Fitting a nanobody to a DUF2442 domain

How does a protein grip a surface that is both oily and charged? Our target, a DUF2442 domain-containing protein from Cytophagales, sets aromatic rings among acids and lysines. A binder must cover the rings without burying any charge that lacks a partner.

The target sequence: MHAIIDIIHIEPFKLTLKFESGEIRNVDLQKKLIEWGENPKSKFADLKEPKNFLKVKIDPEFQSLVWDNGIDLCPDFLFELGI

The starting nanobody: EVQLLESGGGLVQAGDSLRLSCAASGRTSFISFMGWFRQAPGKEREFVAAIRWSSGKTYYADSVKGRFTISRDNAKNTVYLQMNSLKPEDTAIYYCAADFGMSRSRIFQEDFYQYWGQGTQVTVSS

Computed backbone of the complex, before any changes:
Amino acid sequence: MHAIIDIIHIEPFKLTLKFESGEIRNVDLQKKLIEWGENPKSKFADLKEPKNFLKVKIDPEFQSLVWDNGIDLCPDFLFELGI
Amino acid sequence: EVQLLESGGGLVQAGDSLRLSCAASGRTSFISFMGWFRQAPGKEREFVAAIRWSSGKTYYADSVKGRFTISRDNAKNTVYLQMNSLKPEDTAIYYCAADFGMSRSRIFQEDFYQYWGQGTQVTVSS
Repeated sequence: MHAIIDIIHIEPFKLTLKFESGEIRNVDLQKKLIEWGENPKSKFADLKEPKNFLKVKIDPEFQSLVWDNGIDLCPDFLFELGI
Repeated sequence: EVQLLESGGGLVQAGDSLRLSCAASGRTSFISFMGWFRQAPGKEREFVAAIRWSSGKTYYADSVKGRFTISRDNAKNTVYLQMNSLKPEDTAIYYCAADFGMSRSRIFQEDFYQYWGQGTQVTVSS
């Protein structure tokens, strides 16, 4: 599992993440948020608002990303999506 | 992306058993939870059961505890719902769902699941 240890940079809808391996990856979530947020009742639709997307932190229990609305994402998914 | 395909629905009598299957395909390695939801006519879709893929830990709605069992077959990327002692109030369309998140605190709410199947009808006659 690729644990996330730092969020180096964040902007809508991109993150620069540092993983415990020392690897740094740039993750663009825009296309995924469009896909998952097609249903306006989906919690992913909320994250398409820049102010909501920016409220992200590392969940110390899972070493994943978690947003204020309760969405979290698997770190291995974020690692593979990143470049 | 993940595609989910439910099967196994049908018409049964009260007291009967039925087994639903949900086969996952595509980028399935990131699935953290697989769940079942159901929607009766005129009602909101409601949580039925979920399983954490990595550990096999299971979670159930109170209305189905002791009657329904969720299980998995990792080799087939398939989750099952064994439904025993079926009642007319179990009549619904049953949907399979997949969640890429890590926390179990959100598994009861449909709005956190990213991928859904088309649903399979279960009808329980009295």

Numbering runs sequentially along each chain, not by an antibody scheme. Every structure and outcome here is predicted by computation, and none is measured. Each mutant is built on the best design so far, the parent sequence.

Problem. In the binder's CDR3, Gly101 grazes target Asp72 and Leu73, while Tyr115 hydrogen-bonds to target Glu35 and Trp36 and rests on the latter. Does G101L/Y115I at least match the parent sequence?

Solution. No, it is predicted to fall far short, with no reliable pose. Leucine may crowd a tight spot, and isoleucine cannot make tyrosine's side-chain hydrogen bonds. Either could be responsible.

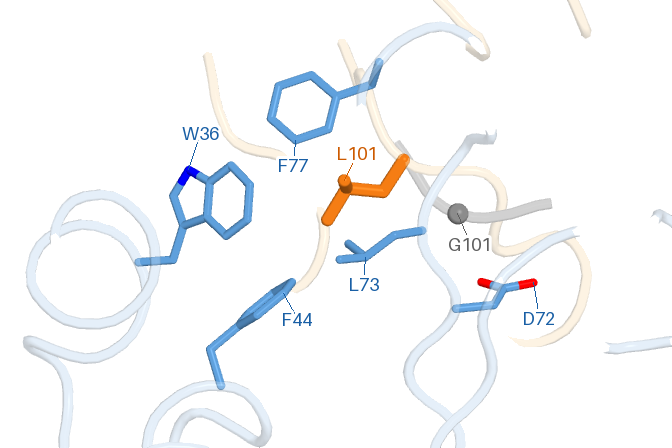
G101L near target Asp72 and Leu73, with the old side chain in gray, the new in orange and target residues in blue. Each close-up shows one of several predicted models, with close polar atoms joined by dashes; only those that persist from model to model count as bonds in the text.

Problem. Also in CDR3, Met102 lies against target Phe62, Cys74 and Pro75, with a backbone hydrogen bond to Asp72. Binder Gln114 lies against target Trp36 and Phe44. Should we expect M102R/Q114N to bind better or worse?

Solution. Much worse; predicted binding collapses and no clear pose emerges. One change adds charge at a largely nonpolar contact and the other shortens a side chain, but their effects cannot be separated here.

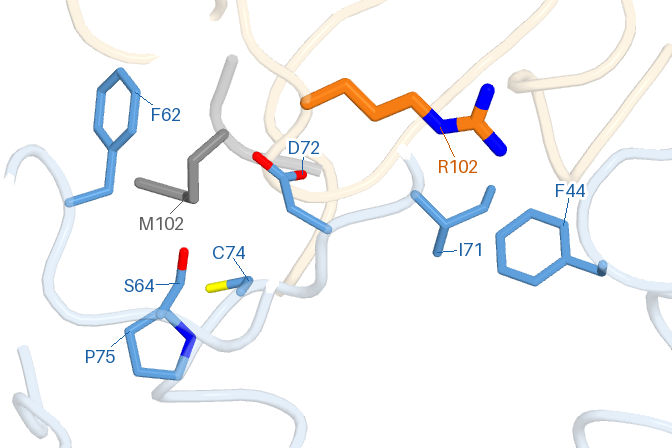
M102R, overlaid on the earlier design's pose, near target Phe62, Cys74 and Pro75.

Problem. Binder Arg27, in CDR1, makes no lasting target contact. What does R27H do to binding?

Solution. Nothing notable; predicted binding holds steady. Histidine finds no partner either, which probably explains the tolerance, although binder Asp111 loses its contact with target Ser42. The parent sequence stays.

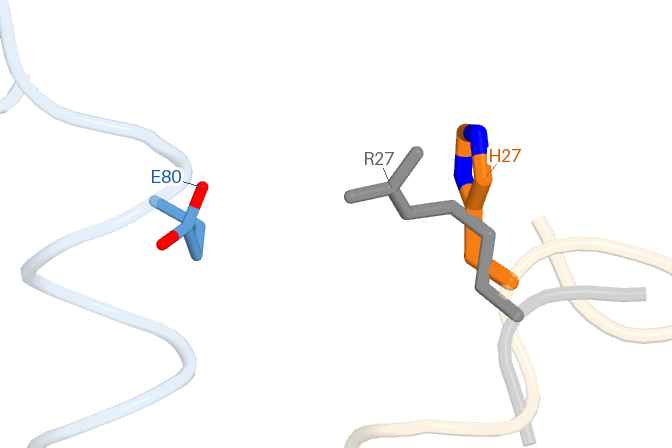
R27H, shown with target Glu80.

Problem. Return to binder Met102, lying against target Phe62, Cys74 and Pro75. How would M102R alone change engagement?

Solution. It sharply weakens predicted engagement, leaving no dependable pose. This change is therefore enough to do the damage. In this parent sequence, arginine apparently cannot settle where the neutral methionine fits.

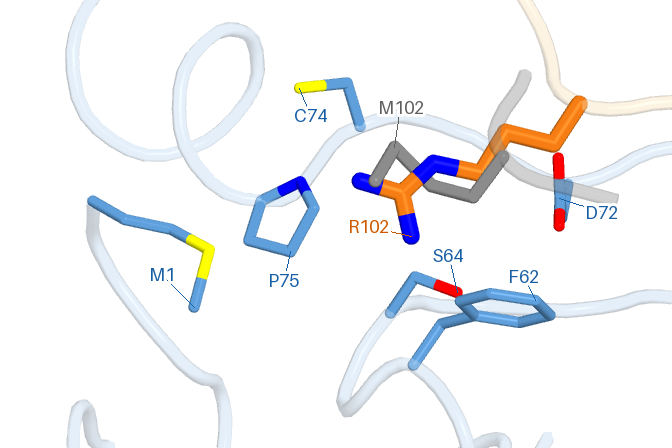
M102R among target Phe62, Asp72, Cys74 and Pro75.

Problem. Binder Phe30, in CDR1, covers target Asp76, Phe77 and Glu80 on a helix. Does F30V keep up with the parent sequence?

Solution. No, it falls short in the prediction, and its placement is uncertain. The short, branched valine probably cannot reach across the helix as the ring does.

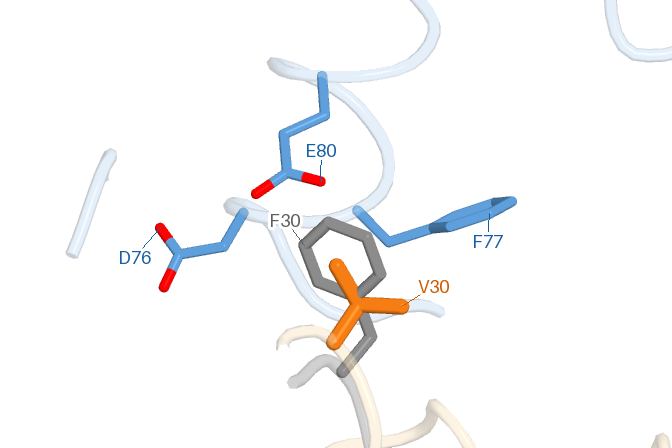
F30V facing target Asp76, Phe77 and Glu80.

Problem. Binder Phe112, in CDR3, nestles against target Lys43, Gly70 and Ile71, while binder Arg27 has no steady partner. Would R27N/F112L bind better or worse?

Solution. Worse; predicted binding drops, with no convincing pose. Since position 27 tolerates histidine, suspicion falls on the loss of the flat ring at 112, though neither change is tested alone.

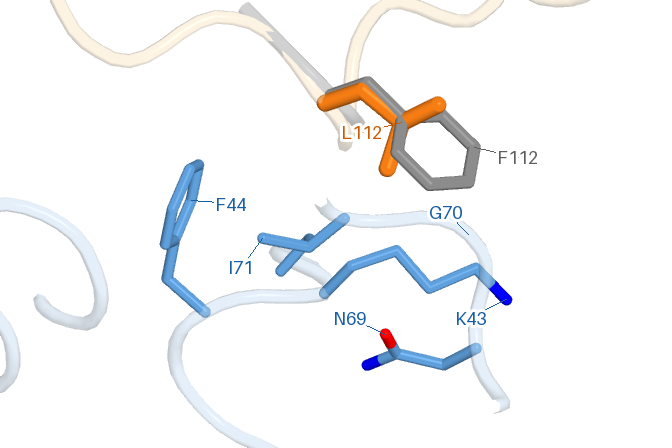
F112L beside target Lys43, Gly70 and Ile71.

Problem. Binder Arg52, in CDR2, only brushes target Phe62. What does R52K/F112I, which also replaces the ring against target Lys43, Gly70 and Ile71, do to binding?

Solution. It greatly weakens predicted binding, and the pose is unresolved. Lysine keeps the charge at a marginal contact, so the likelier cause is isoleucine, which is oily but lacks phenylalanine's broad face.

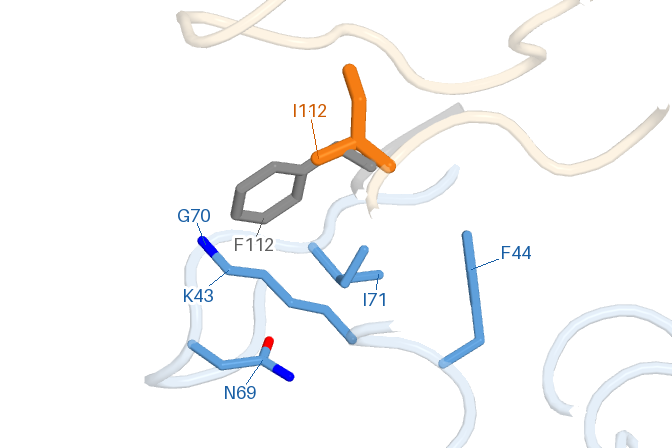
F112I near target Lys43, Gly70 and Ile71.

Problem. Binder Phe112 sits against target Lys43, Gly70 and Ile71, and binder Tyr115 hydrogen-bonds to target Glu35 and Trp36. How would F112I/Y115F alter engagement?

Solution. Modelled engagement is much weaker, without a trustworthy pose. The mutant gives up a ring at 112 and a hydroxyl at 115. Both losses may matter, and we cannot apportion them.

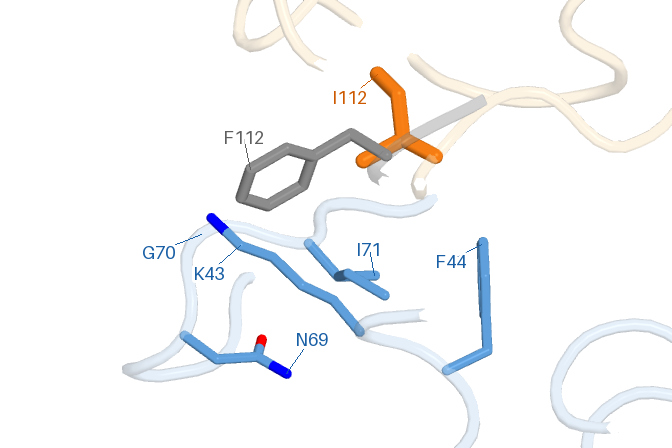
F112I with target Lys43, Phe44, Gly70 and Ile71.

Problem. Binder Ser32, in CDR1, lightly touches target Cys74. Is S32F at least as good as the parent sequence?

Solution. No, it is predicted to be far poorer and takes up no definite position. A light contact need not mean spare room: the ring may collide with the target or displace the binder's own loops.

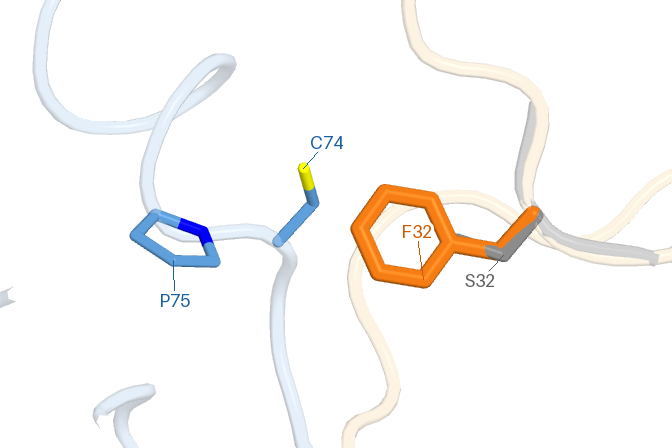
S32F, overlaid on the earlier design's pose, near target Cys74 and Pro75.

Problem. Binder Gln114 leans on target Trp36 and Phe44. Suppose we are weighing an order for Q114Y: does it bind better or worse?

Solution. Far worse by prediction, with no credible pose. Aromatic neighbours do not guarantee a place for another ring, and tyrosine is probably too bulky for this space.

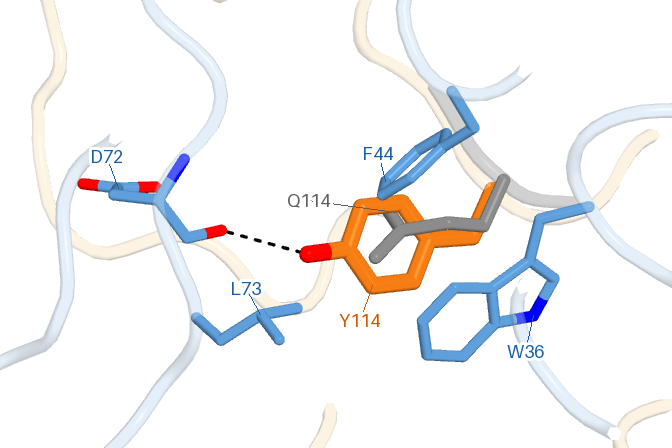
Q114Y next to target Trp36 and Phe44.

Problem. Binder Arg27 has no regular contact, and binder Met102 meets target Phe62, Cys74 and Pro75. What does R27H/M102R do to binding?

Solution. Predicted binding weakens severely, and no firm pose appears. This agrees with the single mutants: histidine is neutral and does not offset arginine's cost in this parent sequence.

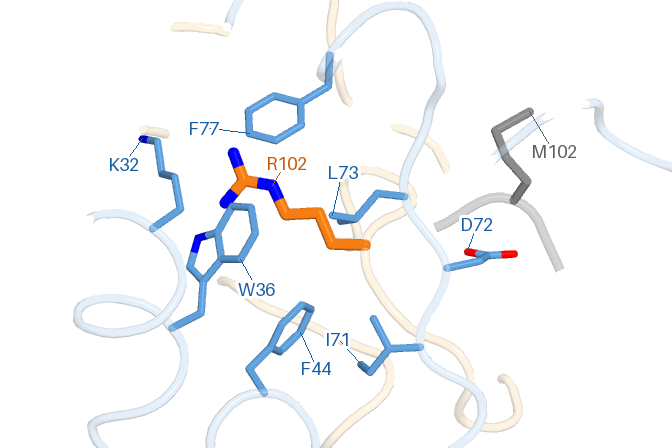
M102R, overlaid on the earlier design's pose, with target Ile71, Asp72 and Leu73 among the residues drawn.

Problem. Binder Phe30 covers target Asp76, Phe77 and Glu80. In CDR3, Phe100 also touches target Phe77 and shares a backbone hydrogen bond with Cys74. How would F30W/F100Y change engagement?

Solution. It leaves predicted engagement about the same. Trp30 keeps Phe77 and Glu80, hydrogen-bonding to the latter, but loses Asp76. Tyr100 keeps the old contacts and adds target Trp36. Binder Glu1 also stops approaching the like-charged target Glu35. Both positions seem to accept other aromatics without net gain, so the parent sequence stays.

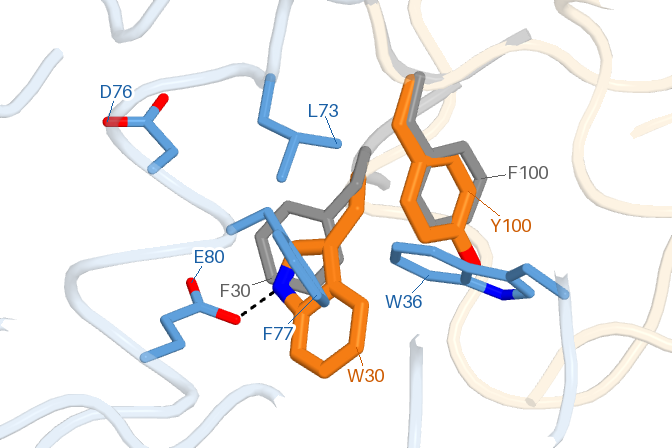
F30W and F100Y with target Trp36, Asp76, Phe77 and Glu80.

Problem. Binder Asp111, in CDR3, touches target Ser42 and Lys43, and its backbone hydrogen-bonds to that of Lys43. Does D111G measure up to the parent sequence?

Solution. Yes, and it is predicted to surpass it. Gly111 sheds the packing but keeps the backbone bond, and binder framework Glu44 gains a salt bridge to target Lys41. The backbone seems to be what matters here, and glycine may let the loop settle more comfortably. This mutant becomes the parent sequence.

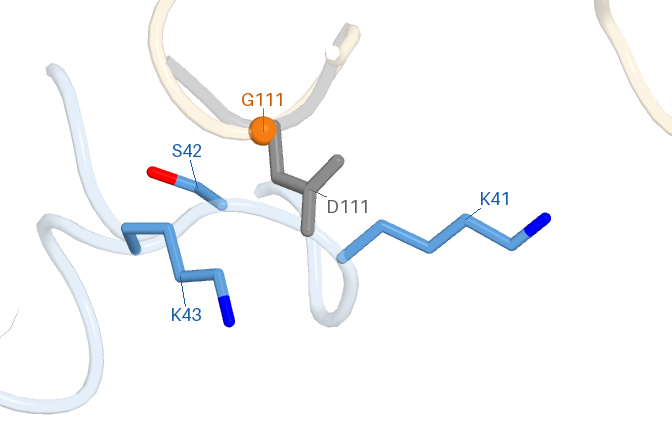
D111G alongside target Lys41, Ser42 and Lys43.

Problem. Binder Ser103, in CDR3, makes a backbone hydrogen bond to target Asp72, and binder Phe112 rests on target Lys43, Gly70 and Ile71. Is S103Y/F112V expected to bind better or worse?

Solution. Worse; predicted binding drops. Tyr103 hydrogen-bonds to target Asp59 and lies against it, Phe62 and Asp72, and binder Gln109 bonds to target Lys43. But Val112 merely skims target Lys43 and Phe44, and binder Met102 loses target Pro75. The new contacts apparently cannot repay the lost packing.

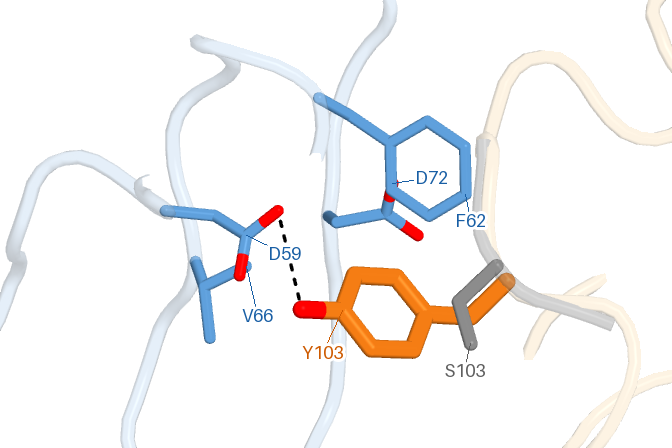
S103Y among target Asp59, Phe62, Val66 and Asp72.

Problem. Binder Phe30 lies by the target's acidic Asp76 and Glu80, and binder Phe112 by its basic Lys43. What does F30K/F112D do to binding?

Solution. It weakens predicted binding. Lys30 touches the same residues as the ring did, without a salt bridge. Asp112 does bridge to Lys43, but loses target Gly70 and Ile71. Binder Arg106, Gln109 and Glu110 pick up contacts, while binder Glu44 loses its bridge. Complementary charge seems a poor substitute for these rings, at least when both go together.

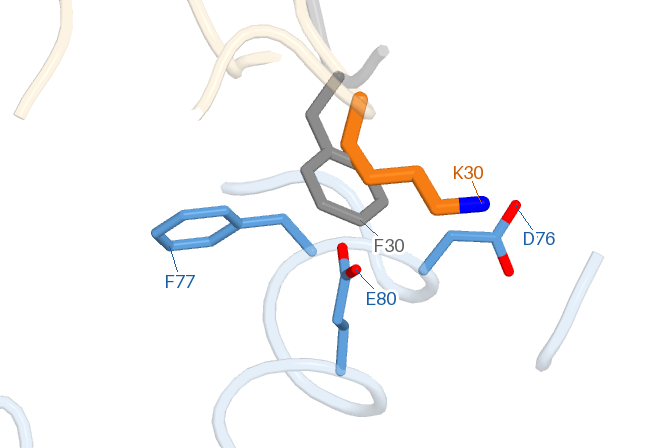
F30K opposite target Asp76, Phe77 and Glu80.

Problem. Binder Ser29, in CDR1, has no steady contact, and binder Gly101 grazes target Asp72 and Leu73. How would S29Q/G101S change engagement?

Solution. It strengthens predicted engagement. Gln29 has no steady contact either, and Ser101 just brushes target Asp72 and Cys74. However, binder Arg104 now rests on target Phe62 and forms a salt bridge with Glu61. Serine may reshape CDR3 without the bulk of leucine, though neither change can claim the credit alone. Both enter the parent sequence.

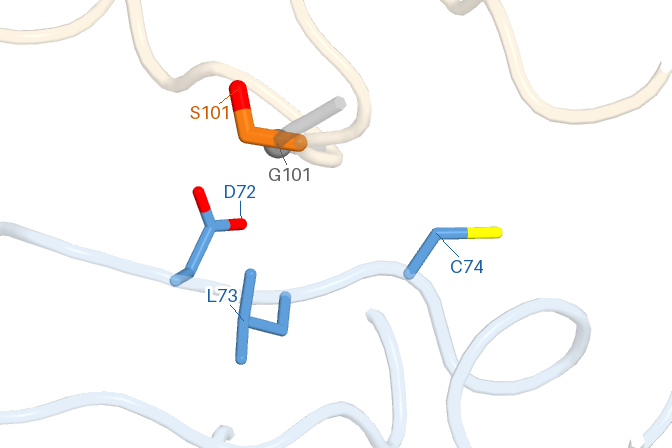
G101S near target Asp72, Leu73 and Cys74.

Problem. In this parent sequence, binder Met102 still meets target Phe62, Cys74 and Pro75, and binder Gln114 meets target Trp36 and Phe44. Does M102R/Q114N now reach the bar?

Solution. Yes, it is predicted to match the parent sequence, which stays. Arg102 keeps the backbone bond to target Asp72, lies against Phe62, Ser64 and Pro75, and forms a salt bridge with Asp76. Asn114 retains both aromatic neighbours. Binder Glu110 gains a hydrogen bond to target Asn39, while binder Arg104 loses its bridge. The same pair was very costly earlier, so the changes adopted since, perhaps neighbouring Ser101, seem to let arginine fit.

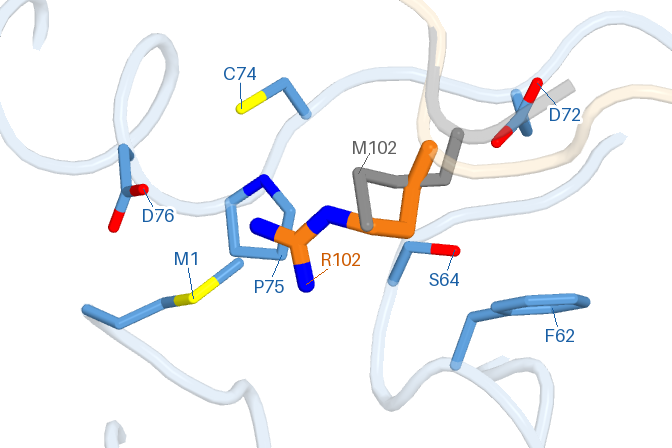
M102R with target Phe62, Ser64, Pro75 and Asp76.

Problem. Binder Asp99, in CDR3, has no steady target contact, while binder Met102 lies on target Phe62, Cys74 and Pro75. Would D99L/M102R bind better or worse?

Solution. Far better; predicted binding improves greatly. Arg102 rests on target Met1, Phe62 and Cys74 and bridges to Asp76. Binder Gln29 gains a hydrogen bond to target Glu80, and binder Arg106 a salt bridge to target Asp72, although binder Arg104 loses both its contacts. Leu99 has no steady target contact, so it may act by shaping the loop or by removing a negative charge from a binder facing acids. It is never tested alone, so the gain belongs to the pair, and both changes are kept.

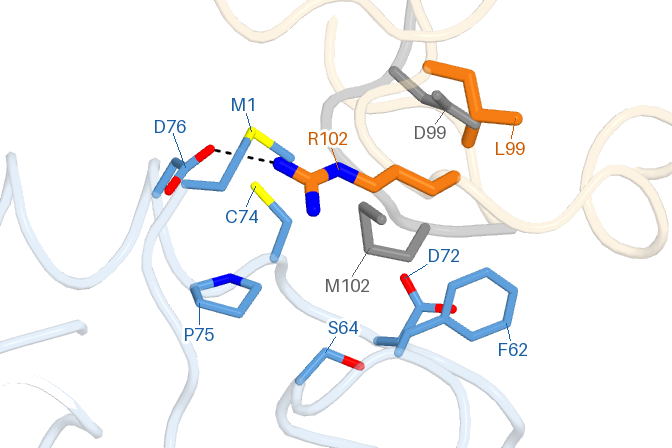
D99L and M102R, with target Met1, Phe62, Cys74 and Asp76.

This mutant is the best design overall. It carries S29Q/D99L/G101S/M102R/D111G, has a confidently modelled interface, and is predicted to bind far better than the start.

The final sequence: EVQLLESGGGLVQAGDSLRLSCAASGRTQFISFMGWFRQAPGKEREFVAAIRWSSGKTYYADSVKGRFTISRDNAKNTVYLQMNSLKPEDTAIYYCAALFSRSRSRIFQEGFYQYWGQGTQVTVSS

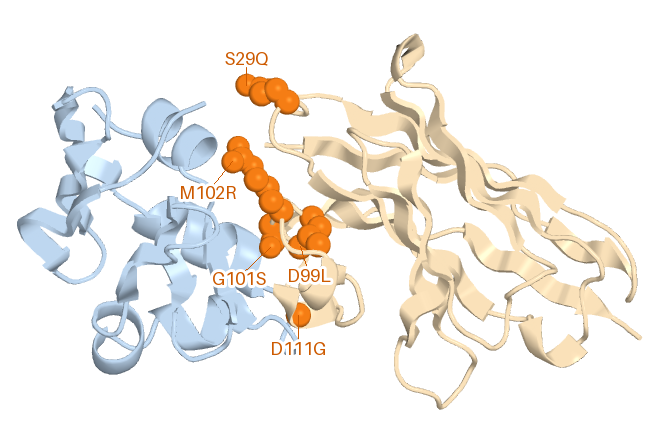
The final complex, with the target in pale blue, the binder in pale orange and the changed side chains as orange spheres.

So what does this target want? The predictions favor aromatic rings at binder positions 30 and 100, around target Phe77, and phenylalanine at 112, against target Lys43, Gly70 and Ile71. They favor Tyr115 bonding to target Glu35 and Trp36, with a modest amide at 114. The evidence for 112 and 115 comes only from paired changes.

Within CDR3, they favor glycine at 111, preserving the backbone bond to target Lys43, and a small residue at 101, where serine ends up hydrogen-bonding to target Asp72. Binder Arg102 and Arg106 answer target Asp76 and Asp72, and binder Glu44 answers target Lys41. Arginine at 102 pays off only in the revised loop, alongside Leu99, Ser101 and Gly111.

The predictions argue against large rings at binder positions 32 and 114, against trading the rings at 30 and 112 for aliphatic or charged side chains, and against judging a change apart from the sequence around it.